Designing a nanobody against a SpoIIAA-like protein from Hymenobacter

The binder covers a patch of the SpoIIAA-like target where a helical stretch lies beside a strand, offering nonpolar, aromatic and charged side chains. All structures and outcomes described here come from computation, and none has been measured.

Target sequence: MTPVFANDAGELLAHPAGYALLRYRPGATDVEALAALLTRMGRLLVQRRWSYLLSDALELPTLPPACKDWMVTEWIGGRIERPPVVHVAVVQPAAVLARLSTYEMQAQAQGRTRYYHFADEPAAHAFVVARLGG

Starting nanobody: EVQLVESGGGLVQPGGSLRLSCAASGFTFSSSEMHWVRQAPGKGLEWIGRIDDSGSTDYAPSLKSLVTISRDNSKNTLYLQMNSLRAEDTATYYCVRRGVGEDGNGLVHWGQGTTVTVSS

Predicted structure:
Amino acid sequence: MTPVFANDAGELLAHPAGYALLRYRPGATDVEALAALLTRMGRLLVQRRWSYLLSDALELPTLPPACKDWMVTEWIGGRIERPPVVHVAVVQPAAVLARLSTYEMQAQAQGRTRYYHFADEPAAHAFVVARLGG
Amino acid sequence: EVQLVESGGGLVQPGGSLRLSCAASGFTFSSSEMHWVRQAPGKGLEWIGRIDDSGSTDYAPSLKSLVTISRDNSKNTLYLQMNSLRAEDTATYYCVRRGVGEDGNGLVHWGQGTTVTVSS
């Protein structure tokens, strides 16, 4: 895997199978760090012409309102550079309140972002590889 | 439209018990995962527990011996039984729905809450 970007909110990698890998960190409570991370993720997907993202949210905290608002308006709403449709294999947050919050945000995707939920990265990876390679 | 209406809140003495109800409409209640969440004044949200469509329950470890979640699918009603109440249990209690299967899988809805005050 090739590192692309990292900050307190997480790390972004280019996976050799042809998808973006995003791992959140507990520091994903800072809206500026989160915005920088997700903006770089959108750019990676466009530059590589990729439509699959593995989003590892296992350590994602319950997001403050500013972070949730940013994700809904900018990432989900498509105001940052990103492909028109992205398939996201999500490793769900361990914390129940964080998991409920991600469901609330995902409900606003309206076809631009399609979500598939998994307990761990190996399961999410297997799904993405099957979709990419057949 | 999805509606979740909590009731049964009020003033209760320390050591007392209280049962909260959540009346549900606008979705298939029997196939939904239901949660109770509370928020004490000036504090963050605290997850209490959940009950799935099979009736299986899971609770926050600190509350496991003090609360019981149940559901009555024939009445579209979720319940929270709370025992041995303390001042720190003073909070607004919210009913939360997560859709499962074909009836809005993954969609989350919140009630407006009912307030419990534990005071001597």

Residues are numbered sequentially along each chain, without an antibody numbering scheme. At the start, the binder's His35, Val37 and Trp47 cover the target's Val96, Leu97 and Leu100. Binder Val108, in the CDR3 loop, rests against target Tyr103 and Glu104, and binder Trp110 hydrogen-bonds to that glutamate. Each trial makes one or more swaps in the template, meaning the best design so far.

1. Problem: Binder Leu107, in CDR3, grazes target Ala107. How does Leu107Thr compare with the template in predicted affinity? Solution: It outperforms the template and replaces it. Threonine lightly touches target Tyr103 and Ala107. Binder Asn105 gains hydrogen bonds to the backbone of target Thr113 and Tyr115 and packs against the latter, while binder Arg98 leaves target Leu100. The smaller residue probably helps the loop settle against the strand.

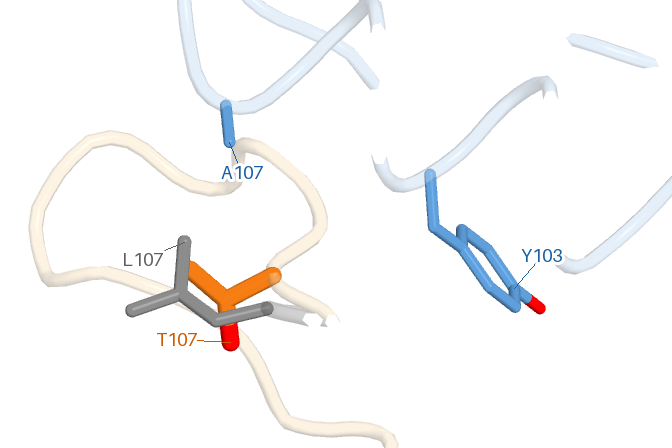
Leu107Thr beside target Tyr103 and Ala107, with the old side chain gray, the new one orange and target residues blue. Each close-up shows one of several predicted models, with close polar atoms joined by dashes; some don't hold up in repeat predictions, and the text doesn't count them.

2. Problem: Binder Arg98, in CDR3, lies against target Tyr103 and hydrogen-bonds to it. Is Arg98Leu predicted to hold the target more firmly than the template does? Solution: Yes, more firmly, and the swap is kept. Leucine gives up the hydrogen bond but contacts both target Leu100 and Tyr103, although binder His35 loses touch with that leucine. An uncharged side chain likely suits this greasy patch beside the target's positive Arg99.

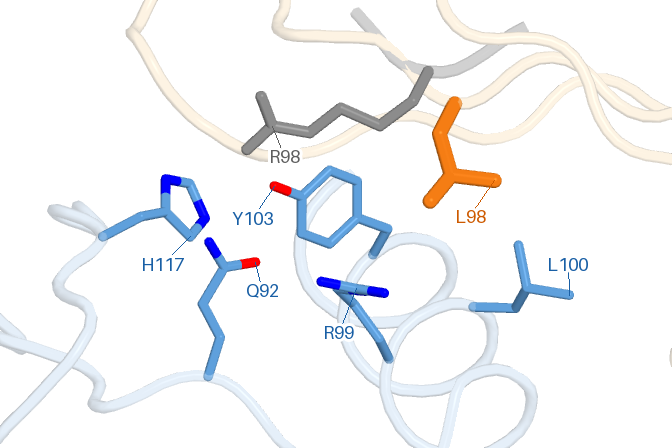
Arg98Leu among target residues including Arg99, Leu100 and Tyr103.

3. Problem: Binder Gly104, in CDR3, brushes target Tyr115 and His117. Relative to the template, is Gly104Ser predicted to bind more tightly or more loosely? Solution: Far more loosely, so the template stands. No reliable bound arrangement emerges, leaving no contacts to interpret. The loop may need a backbone shape that only glycine adopts easily.

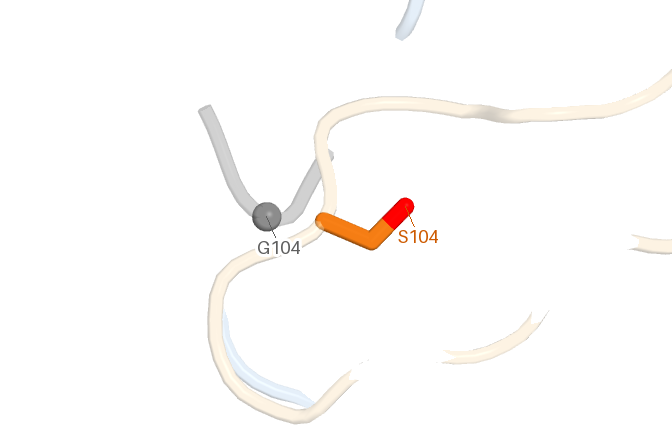
Gly104Ser, with no target residue near enough to draw.

4. Problem: Binder Val108 sits against target Leu100, Tyr103 and Glu104. How does the computed affinity of Val108Ala compare with the template's? Solution: It matches closely, and valine stays. Alanine keeps target Tyr103 and Glu104 but loses Leu100. New packing of binder Thr107 on target Ala107, and of binder Trp110 on target Glu104, may compensate.

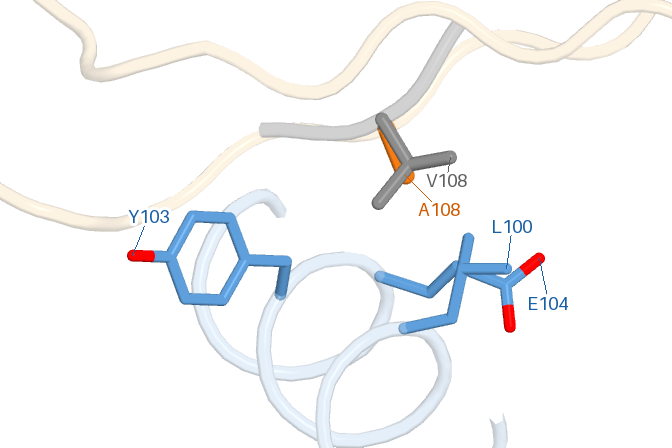
Val108Ala with target Leu100, Tyr103 and Glu104.

5. Problem: In CDR3, binder Asp103 meets target Arg114 through packing and a backbone hydrogen bond, while binder Thr107 skims target Tyr103 and Ala107. Do Asp103Glu and Thr107Met together give a firmer predicted hold? Solution: No, a much weaker one, and both are dropped. Glutamate finds no lasting contact, and methionine only grazes target Ala107. Binder Asn105 loses its packing on target Gln106 and its bonds to the backbone of target Gln106 and Thr113. The longer side chains may displace the loop, but neither can be blamed alone.

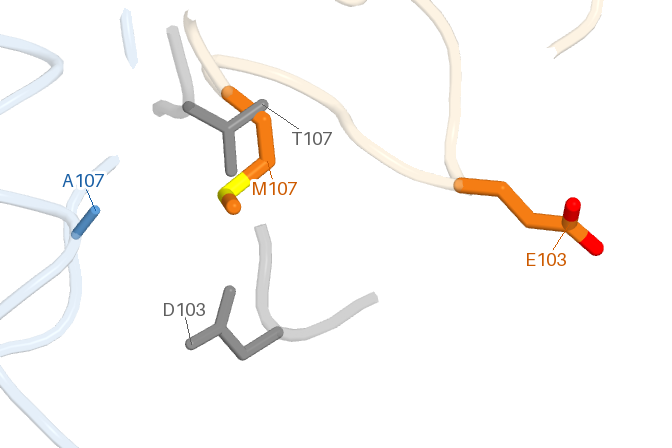
Asp103Glu and Thr107Met near target Ala107, with the old binder laid onto the new pose.

6. Problem: Binder Ser31, in CDR1, has no consistent contact with the target. Is Ser31Glu expected to be a tighter or a looser binder than the template? Solution: Neither; predicted affinity is about the same, and the template is unchanged. Glutamate finds no steady partner either, so the added charge probably faces solvent.

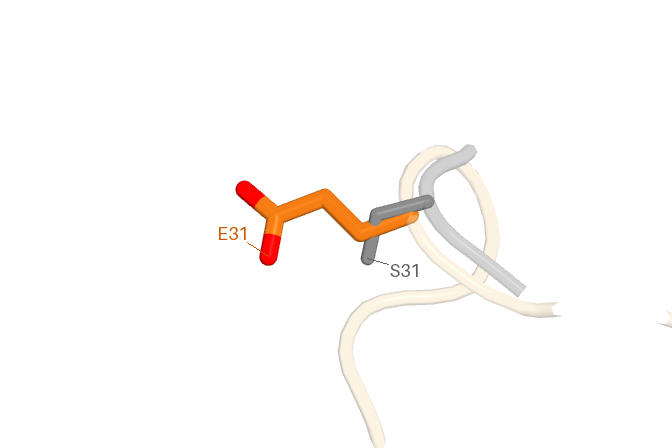
Ser31Glu, with no target residue close enough to show.

7. Problem: Binder Asn105, in CDR3, hydrogen-bonds to the backbone of target Gln106, Thr113 and Tyr115, and nestles against Gln106 and Tyr115. How does Asn105Trp compare with the template in modelled affinity? Solution: It falls far short and is discarded. Tryptophan keeps only the packing on target Gln106. Binder Gly106 loses its backbone bond to target Ala107, and binder Val108 and Trp110 let go of target Glu104, though binder His35 reaches target Val96. The bulky ring apparently cannot replace a small amide that both donates and accepts hydrogen bonds.

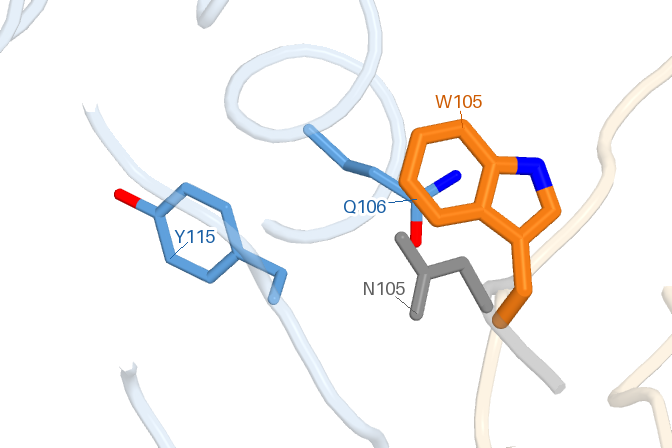
Asn105Trp with target Gln106 and Tyr115, the old binder superimposed on the new pose.

8. Problem: Binder Gly99, in CDR3, just reaches target Tyr103. Does Gly99Ala leave the target more firmly bound in the prediction? Solution: No, about as firmly, so glycine remains. Alanine makes no persistent target contact, suggesting that a methyl group fits here but adds nothing.

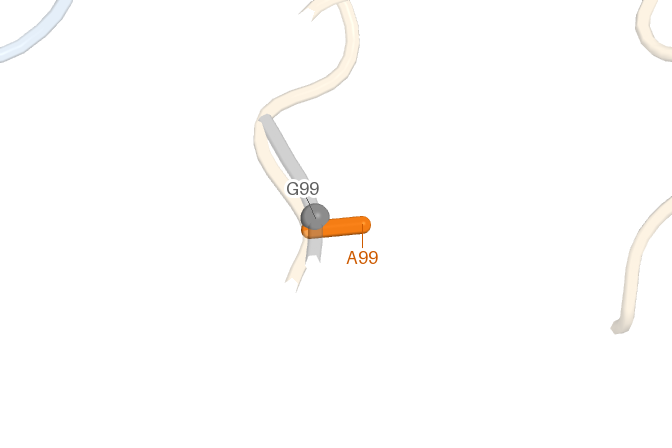
Gly99Ala, with no target residue within drawing range.

9. Problem: Binder Asp103 has its packing and backbone bond with target Arg114, and the backbone of binder Gly106, also in CDR3, hydrogen-bonds to target Gln106 and Ala107. Is predicted binding tighter or looser with Asp103Phe and Gly106Ala? Solution: Much looser, and neither is kept. Phenylalanine has no stable partner, and alanine leans on target Tyr103 without glycine's bonds. Binder Asn105 loses its bonds to target Thr113 and Tyr115 and its packing on target Gln106. Either swap, or both, could be pulling the loop off the strand.

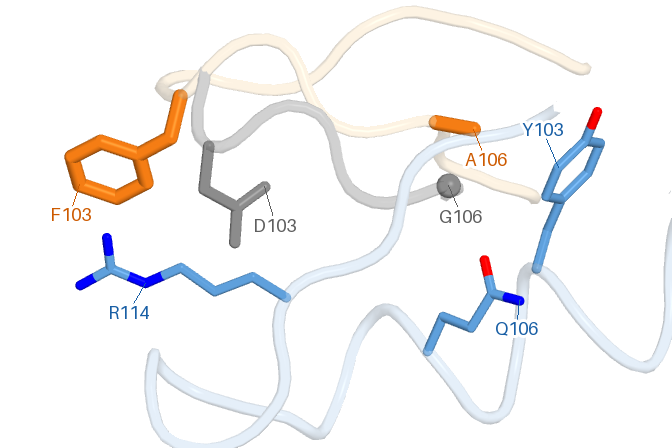
Asp103Phe and Gly106Ala with target Tyr103, Gln106 and Arg114.

10. Problem: Binder Ser31 lacks a steady contact, while binder Leu98 rests on target Leu100 and Tyr103. How does a variant with Ser31Glu and Leu98Met compare in predicted affinity? Solution: It outperforms the template, and both swaps carry forward. Methionine keeps leucine's partners and adds packing against target Arg99, while the glutamate remains unengaged. Since Ser31Glu alone made little difference, the gain probably comes from methionine's longer, flexible reach.

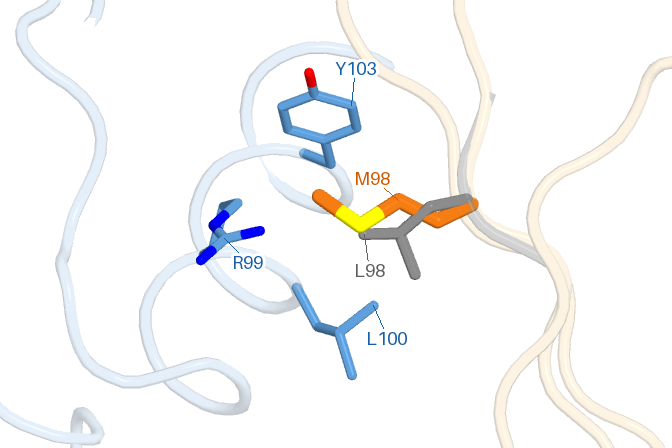
Leu98Met with target Arg99, Leu100 and Tyr103.

11. Problem: Binder Asp103 now only brushes target Arg114, and binder Gly104 lightly touches target Tyr115 and His117. Are Asp103Tyr and Gly104Leu together predicted to bind more firmly than the template? Solution: No, far less firmly, and the template stays. The variant cannot be placed on the target with confidence, so contacts offer no explanation. Losing glycine may be enough, as in trial 3, though the tyrosine could contribute.

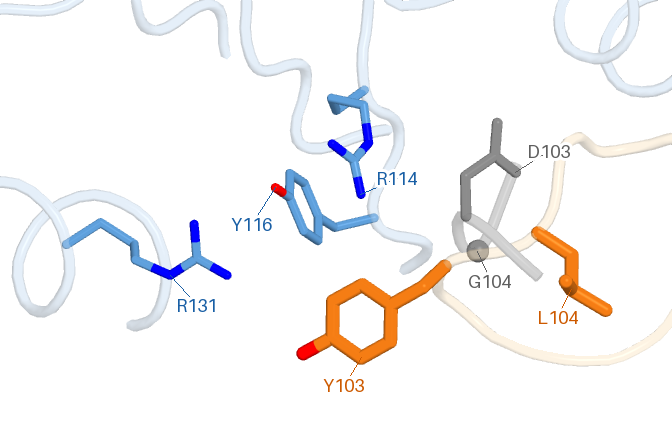
Asp103Tyr and Gly104Leu laid onto the earlier design's pose, with target Arg114, Tyr116 and Arg131.

12. Problem: Binder Asn105 still bonds to the backbone of target Gln106, Thr113 and Tyr115. Is Asn105Tyr modelled as a tighter or a looser binder? Solution: Looser, so asparagine stays. Tyrosine lies against target Gln106 without those bonds. Binder Glu33 gains a salt bridge to target Arg99, and binder His35 and Leu45 meet target Val96 and Leu97, respectively. However, binder Val37, Met98 and Gly106 lose their respective links to target Leu97, Arg99 and Ala107. The binder seems to shift around the ring without recovering what the amide supplied.

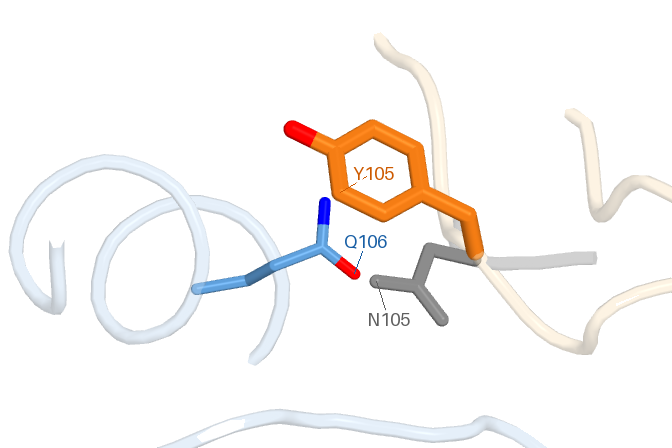
Asn105Tyr beside target Gln106, with the old binder overlaid on the new pose.

13. Problem: Binder Met98 packs against target Arg99, Leu100 and Tyr103. How does Met98Glu compare with the template in computed affinity? Solution: It falls short, and methionine is retained. Glutamate forms a salt bridge with target Arg99, contacts Leu100 and Tyr103, and hydrogen-bonds to that tyrosine. Binder His35 regains target Leu100, but binder Gly106 loses its bond to target Ala107. Stripping water from a charge in this largely nonpolar site may cost more than the new interactions repay.

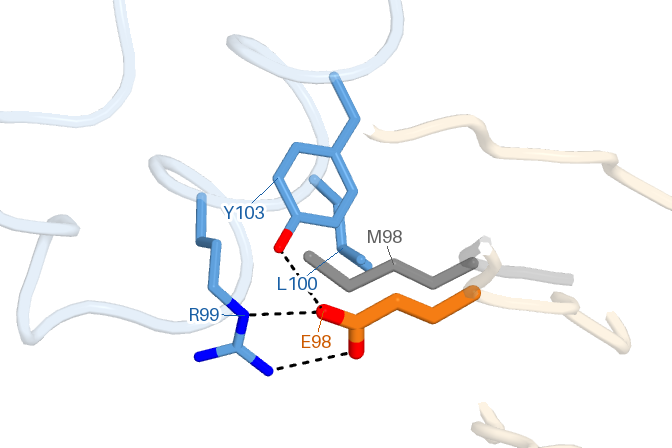
Met98Glu with target Arg99, Leu100 and Tyr103.

14. Problem: Binder Asn105 combines its bonds to the target backbone with packing on target Gln106 and Tyr115. Is Asn105Leu expected to hold the target more firmly? Solution: No, far less firmly, and it is set aside. Leucine retains only the contact with target Tyr115, and binder Gly106 loses its bond to target Ala107. Binder Leu45, Val100 and Trp110 gain contacts with target Leu97, His117 and Leu100, respectively. Because leucine is close to asparagine in size, the missing hydrogen bonds are the likely cause.

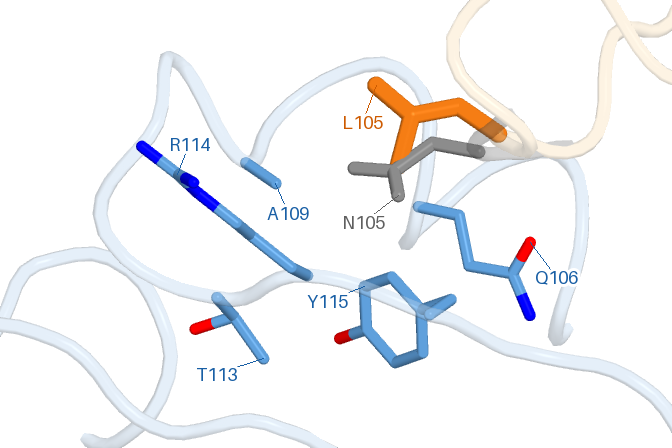
Asn105Leu among target residues including Gln106, Thr113 and Tyr115.

15. Problem: Binder Gly104 skims target Tyr115 and His117, and binder Thr107 grazes target Tyr103 and Ala107. Do Gly104Trp and Thr107Leu make predicted binding tighter or looser? Solution: Far looser, and neither is adopted. There is no trustworthy pose from which to read contacts. Both swaps may hurt, since one removes the glycine and the other reverses trial 1.

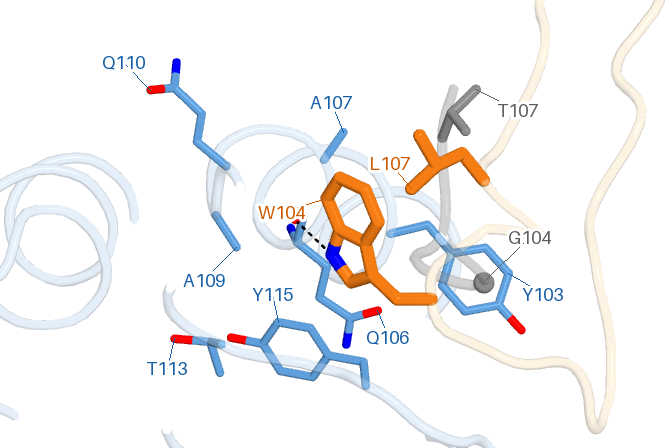
Gly104Trp and Thr107Leu with target residues including Tyr103, Ala107 and Tyr115.

The best design comes from trial 10 and carries Ser31Glu, Arg98Met and Leu107Thr. It is predicted to bind far better than the starting nanobody, and its interface is modelled with confidence.

Final nanobody: EVQLVESGGGLVQPGGSLRLSCAASGFTFSESEMHWVRQAPGKGLEWIGRIDDSGSTDYAPSLKSLVTISRDNSKNTLYLQMNSLRAEDTATYYCVRMGVGEDGNGTVHWGQGTTVTVSS

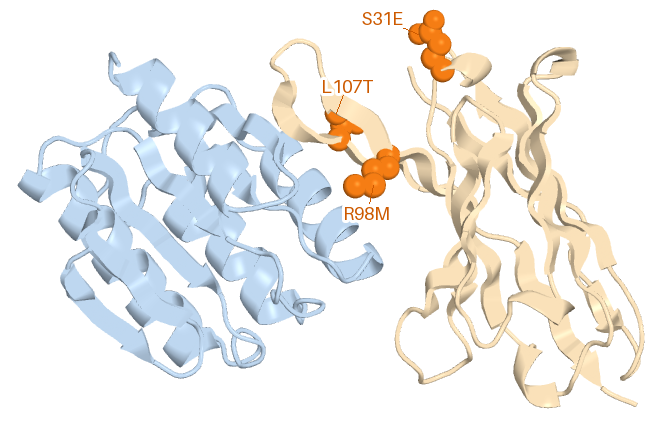
The final complex, with the target pale blue, the binder pale orange and side chains that differ from the start as orange spheres.

Along the target's helical surface, the predictions favor nonpolar cover. Binder framework residues Val37 and Trp47 shield target Leu97, and binder Trp110 hydrogen-bonds to target Glu104, though these positions are untested. Binder position 98 does best with flexible, uncharged methionine across target Arg99, Leu100 and Tyr103, while binder position 108 accepts valine or alanine.

Toward the strand, they favor a compact CDR3 that hydrogen-bonds to the target's backbone. In the binder, that means the small amide of Asn105, glycine at 104 and threonine over leucine at 107. Binder Gly106 and Asp103 also seem worth keeping, although they change only in paired swaps. The binder changes to avoid are a charge at 98, a side chain at 104, and an aromatic or purely nonpolar residue at 105.